User: The target is a chorismate mutase from the Terrabacteria group: MNNLRVHAVRGATTTKEDSEQEVLKETKRLLESVCDRNQITDEHQVISIFFTTTKDLQSCFPARAARKLGWTNTALMCAQEIDVEGAITKCIRIMIHYYSHLNHKPEPVYLNEAQSLRPDLNK

The starting antibody Fv is: VH: QVQLQQSGPRLVRPSQTLSLTCAISGDSVSDTEDWWSWIRQSPSRGLEWLGRTYYNDKWKNDYAVSVKSRITVNPDTSRNQFTLQLNSVTPEDTALYYCARDGGDEYRVTFYYWGQGTLVTVSS VL: QSALTQPASVSGSPGQSITISCTGTSSDIGKWDIVTWYQQHPDKAPKVLLYYVDNRLSGVSSRFSGSKSGNTASLTISGLQAEDQADYHCSSFATGYLYVFGGGTKLTVL

In silico complex, binder last:
Amino acid sequence: MNNLRVHAVRGATTTKEDSEQEVLKETKRLLESVCDRNQITDEHQVISIFFTTTKDLQSCFPARAARKLGWTNTALMCAQEIDVEGAITKCIRIMIHYYSHLNHKPEPVYLNEAQSLRPDLNK
Amino acid sequence: QVQLQQSGPRLVRPSQTLSLTCAISGDSVSDTEDWWSWIRQSPSRGLEWLGRTYYNDKWKNDYAVSVKSRITVNPDTSRNQFTLQLNSVTPEDTALYYCARDGGDEYRVTFYYWGQGTLVTVSS
Amino acid sequence: QSALTQPASVSGSPGQSITISCTGTSSDIGKWDIVTWYQQHPDKAPKVLLYYVDNRLSGVSSRFSGSKSGNTASLTISGLQAEDQADYHCSSFATGYLYVFGGGTKLTVL
Repeated sequence: MNNLRVHAVRGATTTKEDSEQEVLKETKRLLESVCDRNQITDEHQVISIFFTTTKDLQSCFPARAARKLGWTNTALMCAQEIDVEGAITKCIRIMIHYYSHLNHKPEPVYLNEAQSLRPDLNK
Repeated sequence: QVQLQQSGPRLVRPSQTLSLTCAISGDSVSDTEDWWSWIRQSPSRGLEWLGRTYYNDKWKNDYAVSVKSRITVNPDTSRNQFTLQLNSVTPEDTALYYCARDGGDEYRVTFYYWGQGTLVTVSS
Repeated sequence: QSALTQPASVSGSPGQSITISCTGTSSDIGKWDIVTWYQQHPDKAPKVLLYYVDNRLSGVSSRFSGSKSGNTASLTISGLQAEDQADYHCSSFATGYLYVFGGGTKLTVL
């Protein structure tokens, strides 16, 4: 317990369409993948989760997926990404701030179409 | 505004190395948000992506399978450029070569910026 | 041979609509919605028209539209004009983090 530090990790995914079902499904997949890859097993490890969507996703707040996973006490915030021309579409991003050991190296997760943003991470 | 200016020889003999340079203004070759590609165009094959270089913790490359054994794309941070080297060329490598800014921006992936093109002829 | 198949040429008269197809595989167009269309006039570099299948770049006429079904992406140009005469290329992201291009389509406006 003496070497706990704050870390941050990012993840991104895309949906096929703008629907509540797609947004919740893909956000859940992303959260589970990020947590599994970074050994985040307890809500008490998590300080906050920041969610963004591109403007073409308006059907629901992606943070609802975290509540559905049982994260009822975690600080959650949703925002819209800056609408820059040429940006990826139908994209959900997360950033998690959490406690882990000093030697932990955060492992970001990019799923679906978002893999194109970080092809280096799939090698 | 980003501009890409190409230079290099236009005639190369078979079996030699084709070398081209792409100078960047309005951006940095080492910017972690940008990826730097070479693309060529010929009547028989159309546009063909050859490879790229980019910086993410260290310099990395990705190359098309068709040229992977012969290609090197290198940054030159001191001159803010990147280069193409294609070894052991044959007449089939005759093409109009373009450099382009690629994806790698964590928010977008497109080829918006292209160099002016360099026609390279490979002949004996 | 190009990785994506486009017709070599298409023609139309002013005011007509035409469609250019771009057919790939389940490892590129079939898997990814990262399809880009380029317009290329003689002696010039390609310019982006559409990205992510159907998103127009700023300043591109609404006469240009895109779609995708299965392994085939399509560019549709409505209300053809003389200045639309050019070469049109498609590209896609592909498995292995590579880009693949079509062979190009020469559009002639009659």

Where do they meet?

Reply: Nothing here comes from an assay; structures and binding effects are all model predictions. Antibody residues carry H: or L: for the heavy or light chain, target residues have no prefix, and each chain is numbered sequentially.

The site spans the Glu85 to Thr89 loop, the strand residues Arg10 and Arg93, and a mostly helical stretch from Asn112 to Lys123. CDR-H3 reaches the arginines, CDR-H2 faces Asp120, and the light chain meets both loop and helical stretch.

User: What does H:W35Y do?

Reply: Predicted binding is essentially unchanged, so the start remains the baseline. Either ring at this CDR-H1 position rests against Pro119. Tyrosine adds a hydrogen bond to Asp120, but L:Tyr51 loses one to the Gly86 backbone.

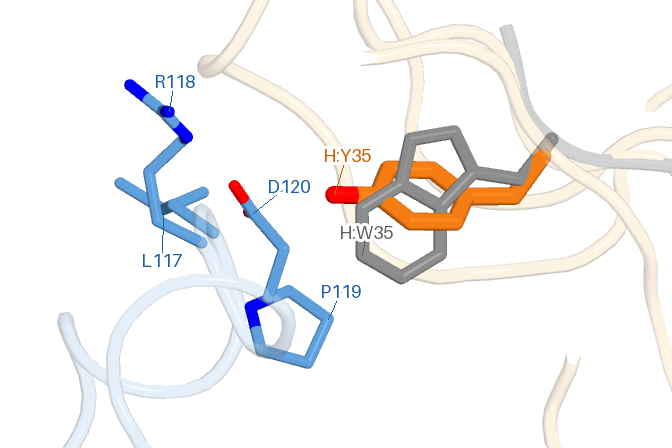
H:W35Y, old side chain gray and new orange, with target Leu117 to Asp120 in blue. Here and below, any dashes link polar atoms that lie close in one sampled model; the text follows the consensus of the predictions, so the two can differ.

User: And L:Y97T?

Reply: The calculation disfavors it. The CDR-L3 tyrosine hydrogen-bonds to Gln115 and Asn122 and lies against Pro119. Threonine is probably too short to do the same, though the variant cannot be placed reliably.

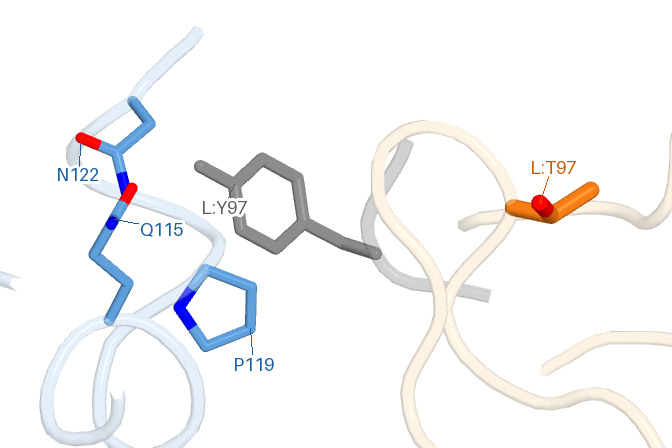
L:Y97T overlaid on the baseline pose, near Gln115, Pro119 and Asn122.

User: What about H:V109K with L:I34R?

Reply: This variant is far less likely to bind, by the model. H:Val109 in CDR-H3 contacts Ser116 and Leu117, while L:Ile34 in CDR-L1 meets Glu113. Long, charged replacements may fit poorly, but the pose is uncertain and neither mutation is isolated.

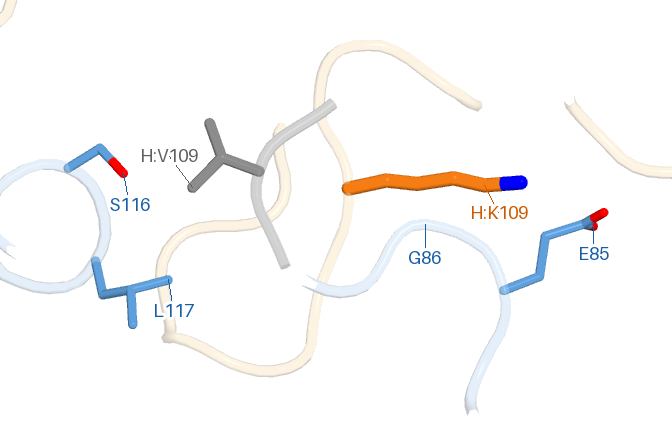
H:V109K overlaid on the baseline pose, near Glu85, Gly86, Ser116 and Leu117.

User: L:Y52W together with L:Y97P?

Reply: Predicted binding is reduced. The pair enlarges the CDR-L2 ring touching Ile88 and removes the tyrosine bonded to Gln115 and Asn122. No dependable pose emerges, and either change could be responsible.

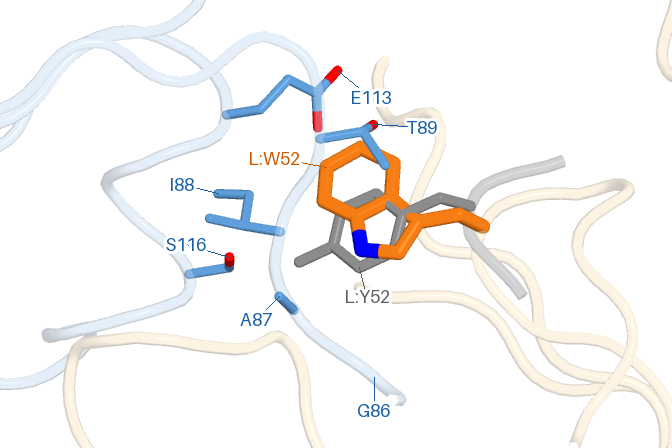
L:Y52W with Gly86 to Thr89, Glu113 and Ser116.

User: How do H:K60W and H:Y107N fare together?

Reply: The modelled interface improves, and this becomes the baseline. In CDR-H2, a lysine without steady contacts gives way to a tryptophan lying against Asp120 and Lys123. In CDR-H3, asparagine only grazes Ala87, whereas tyrosine touches Arg93 and makes a backbone hydrogen bond with Ile88. Elsewhere, H:Asp105 gains a salt bridge to Arg10 and the H:Asn61 backbone bonds to Lys123. The broad indole may outweigh the losses, but the mutations' effects cannot be separated.

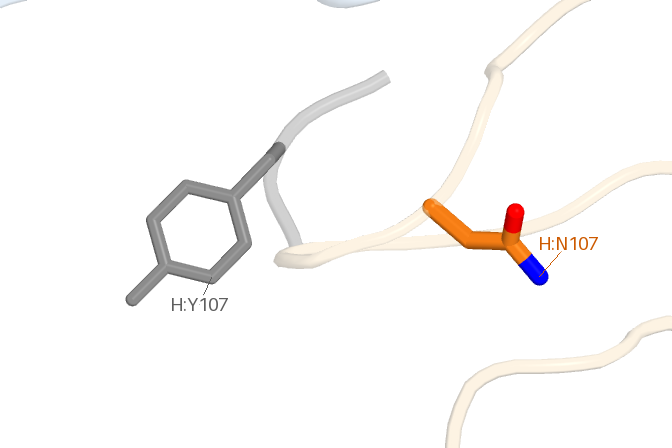
H:Y107N, with the previous binder overlaid on the new pose.

User: What happens with L:Y52T?

Reply: It is predicted to bind more weakly. The tyrosine now covers Ala87, Ile88 and Thr89, while threonine reaches only Thr89, suggesting that this loop needs the ring's breadth.

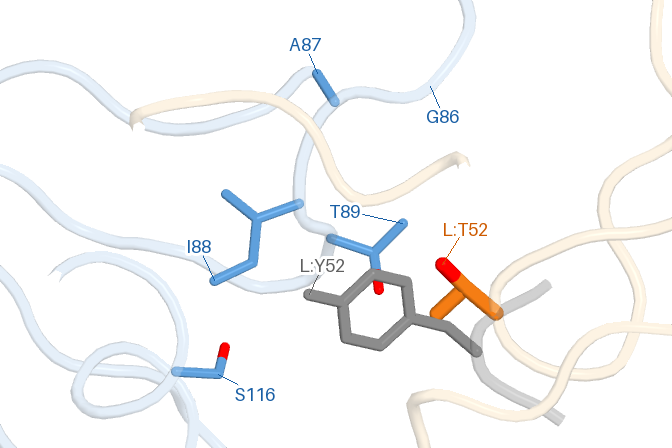
L:Y52T beside Gly86 to Thr89 and Ser116.

User: And H:W35R?

Reply: The calculation strongly disfavors it. The baseline tryptophan sits against Leu117 and Pro119; the arginine variant has no reliable placement. Since tyrosine is tolerated, this nonpolar patch seems to prefer an aromatic ring to a charge.

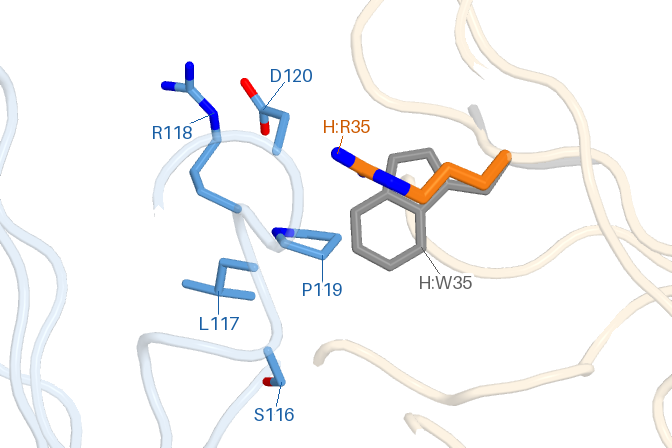
H:W35R overlaid on the baseline pose, beside Ser116 to Asp120.

User: What does H:N56T change?

Reply: Predicted binding is improved, and the mutation joins the baseline. Threonine keeps this CDR-H2 position's hydrogen bond to Asp120 and also nestles against that residue, perhaps thanks to its branched shape. H:Tyr54 gains a hydrogen bond to Lys123, although H:Asp57 now lies near the similarly charged Asp120.

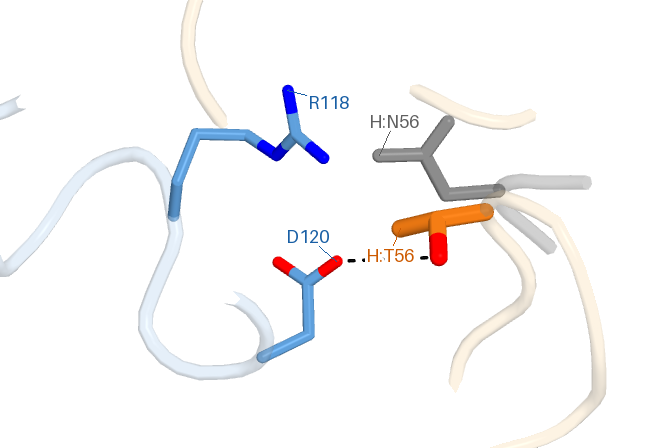
H:N56T with Arg118 and Asp120.

User: And L:N55S?

Reply: The model rates it less likely to bind. Both side chains at this CDR-L2 position merely brush Thr89, so the contacts do not explain the drop.

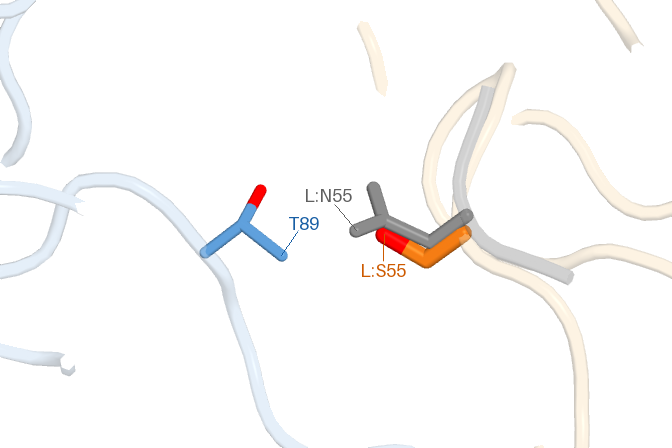
L:N55S beside Thr89.

User: How about H:D105T?

Reply: This variant is predicted to bind more tightly and becomes the baseline. The CDR-H3 aspartate forms salt bridges with Arg10 and Arg93 and contacts Tyr110 and Leu117, whereas threonine simply leans on Arg118. However, neighboring H:Glu106 gains a salt bridge to Arg93. One acid may serve these arginines better than two adjacent ones, though the contacts alone would suggest a loss.

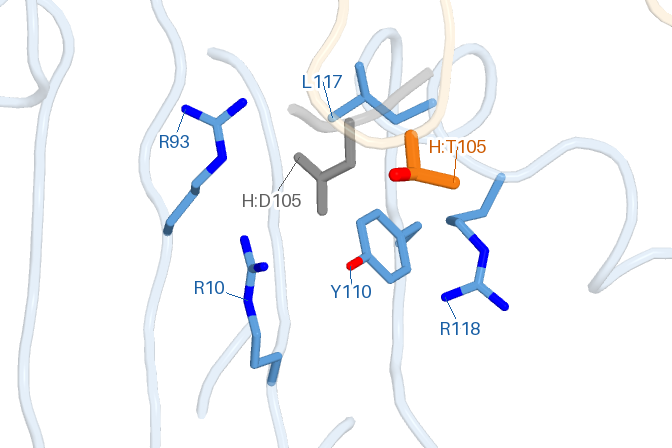
H:D105T among Arg10, Arg93, Tyr110, Leu117 and Arg118.

User: What about H:T56D plus H:W60K?

Reply: Predicted binding is sharply reduced, with no trustworthy pose. Both baseline residues touch Asp120, and the tryptophan also covers Lys123. Aspartate could repel Asp120, and restoring lysine removes the ring; their shares are unknown.

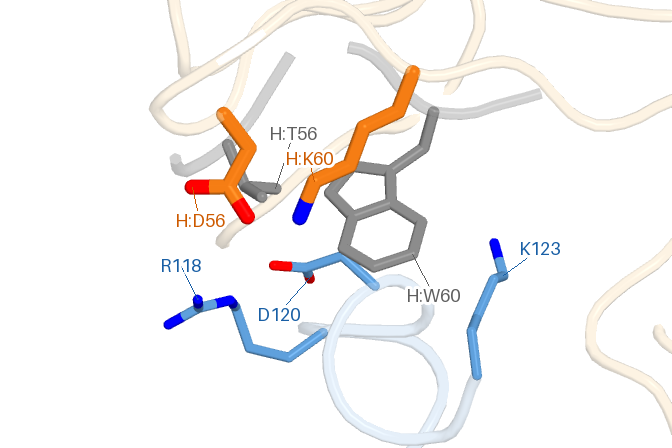
H:T56D and H:W60K with Arg118, Asp120 and Lys123.

User: And L:Y51R with L:Y97P?

Reply: The modelled interface deteriorates greatly. Arginine retains the framework tyrosine's packing and hydrogen bond at Gly86. Proline loses the bonds to Gln115 and Asn122 and scarcely reaches Pro119, while CDR-H2 loses bonds to Asp120 and Lys123. That points toward the proline without isolating it.

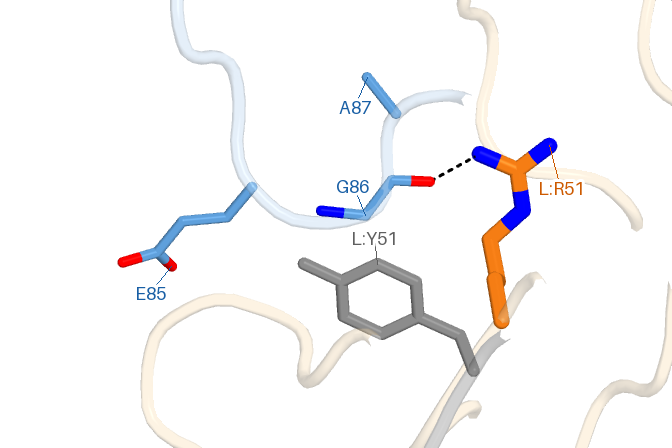
L:Y51R beside Glu85, Gly86 and Ala87.

User: How does H:T56H compare?

Reply: It is disfavored by the calculation. Histidine moves the hydrogen bond and packing from Asp120 to Arg118, and H:Val109 loses a backbone hydrogen bond with Gly86. The ring may be too bulky for threonine's place.

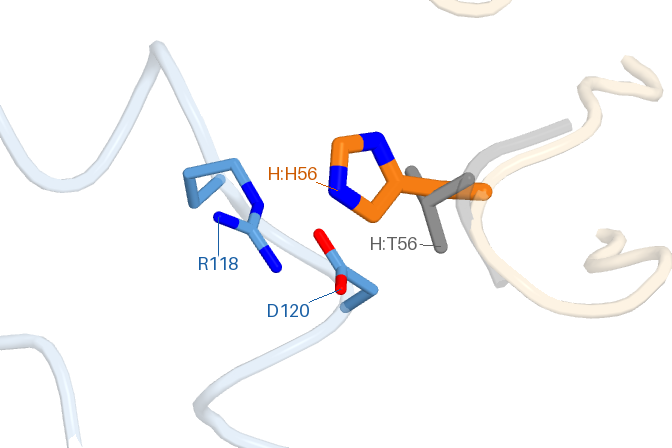
H:T56H with Arg118 and Asp120.

User: What does H:R52K do?

Reply: Binding is predicted to weaken. The CDR-H2 arginine only skims Pro119, and lysine makes no lasting contact. H:Val109 also loses its hold on Gly86, so the arginine may support the interface indirectly.

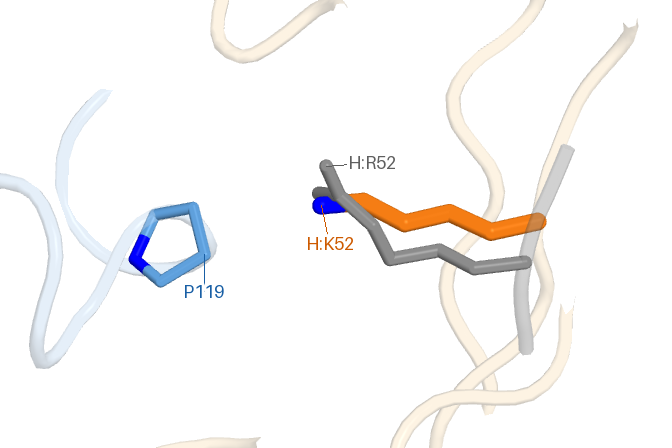
H:R52K near Pro119.

User: And L:I34V?

Reply: By the model, binding becomes less likely. Both residues lightly touch Glu113 and Ser116, but the H:Glu106 salt bridge to Arg10, the H:Val109 bond to Gly86 and the L:Tyr52 contact with Thr89 disappear. Isoleucine's extra carbon may help position nearby loops.

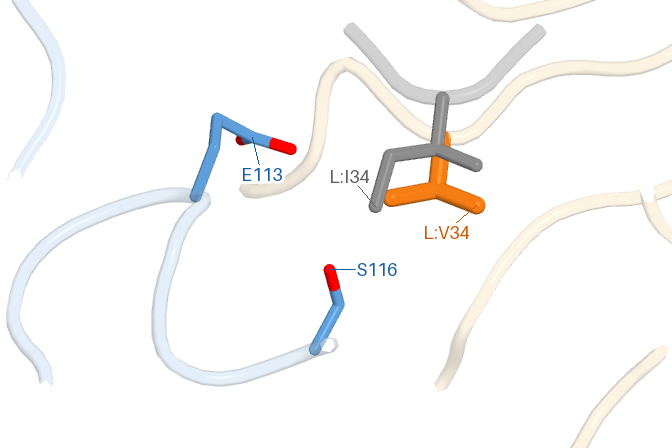
L:I34V with Glu113 and Ser116.

User: What about L:W32S?

Reply: Predicted binding falls steeply. The CDR-L1 tryptophan rests on Glu113, and serine offers it a hydrogen bond instead, apparently a poor substitute for a broad ring.

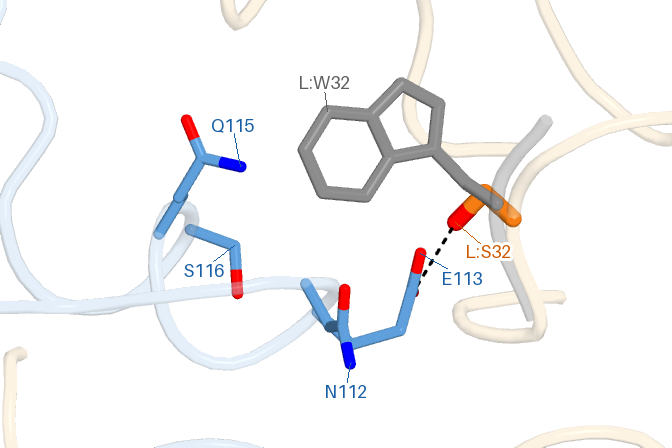
L:W32S near Asn112, Glu113, Gln115 and Ser116.

User: And L:D33I?

Reply: The modelled interface deteriorates. Isoleucine keeps this CDR-L1 position's backbone hydrogen bond to Glu113, adds packing and removes a close pairing of negative charges. Those changes look helpful, so the result is unexplained.

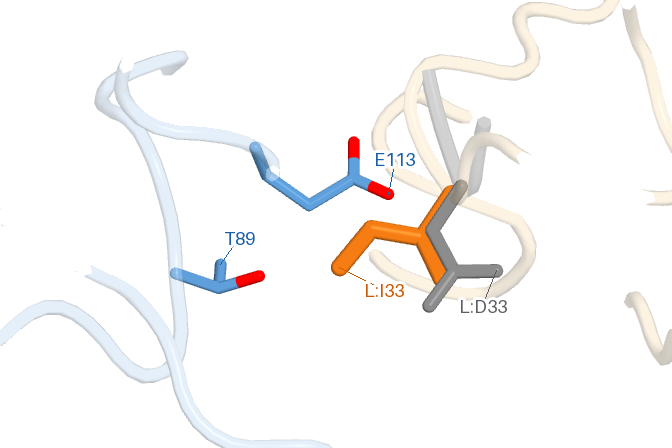
L:D33I with Thr89 and Glu113.

User: Which design comes out best overall?

Reply: The one carrying H:N56T, H:K60W, H:D105T and H:Y107N: VH: QVQLQQSGPRLVRPSQTLSLTCAISGDSVSDTEDWWSWIRQSPSRGLEWLGRTYYTDKWWNDYAVSVKSRITVNPDTSRNQFTLQLNSVTPEDTALYYCARDGGTENRVTFYYWGQGTLVTVSS VL: QSALTQPASVSGSPGQSITISCTGTSSDIGKWDIVTWYQQHPDKAPKVLLYYVDNRLSGVSSRFSGSKSGNTASLTISGLQAEDQADYHCSSFATGYLYVFGGGTKLTVL

The calculation strongly favors it over the start, with moderate confidence in its interface.

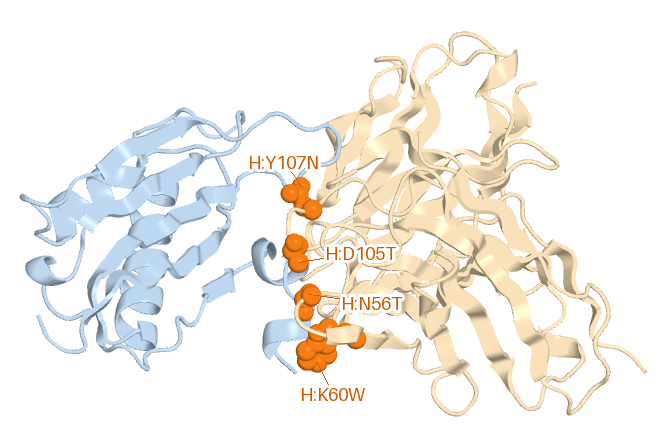
The final complex, target pale blue and binder pale orange, with side chains that differ from the start as orange spheres.

User: What does this target want from a binder?

Reply: The predictions favor aromatic side chains along the helical stretch: L:Trp32 on Glu113, tryptophan or tyrosine at H:35 on Pro119, and L:Tyr97 bonding to Gln115 and Asn122. Asp120 suits the small, polar H:Thr56. Lys123 meets H:Asp62 and H:Trp60, the latter favored jointly with H:Asn107.

At Arg10 and Arg93, the preferred arrangement is acidic H:Glu106 beside neutral H:Thr105. The target loop takes packing from L:Tyr52, with hydrogen bonds to its Gly86 backbone from L:Tyr51 and H:Val109.

The predictions discourage replacing the contact rings with small residues, putting arginine at H:35 or histidine at H:56, and probably adding an acid at H:56. Even conservative changes at H:Arg52, L:Ile34 and L:Asn55 are disfavored, so a residue with little target contact is not necessarily free to vary.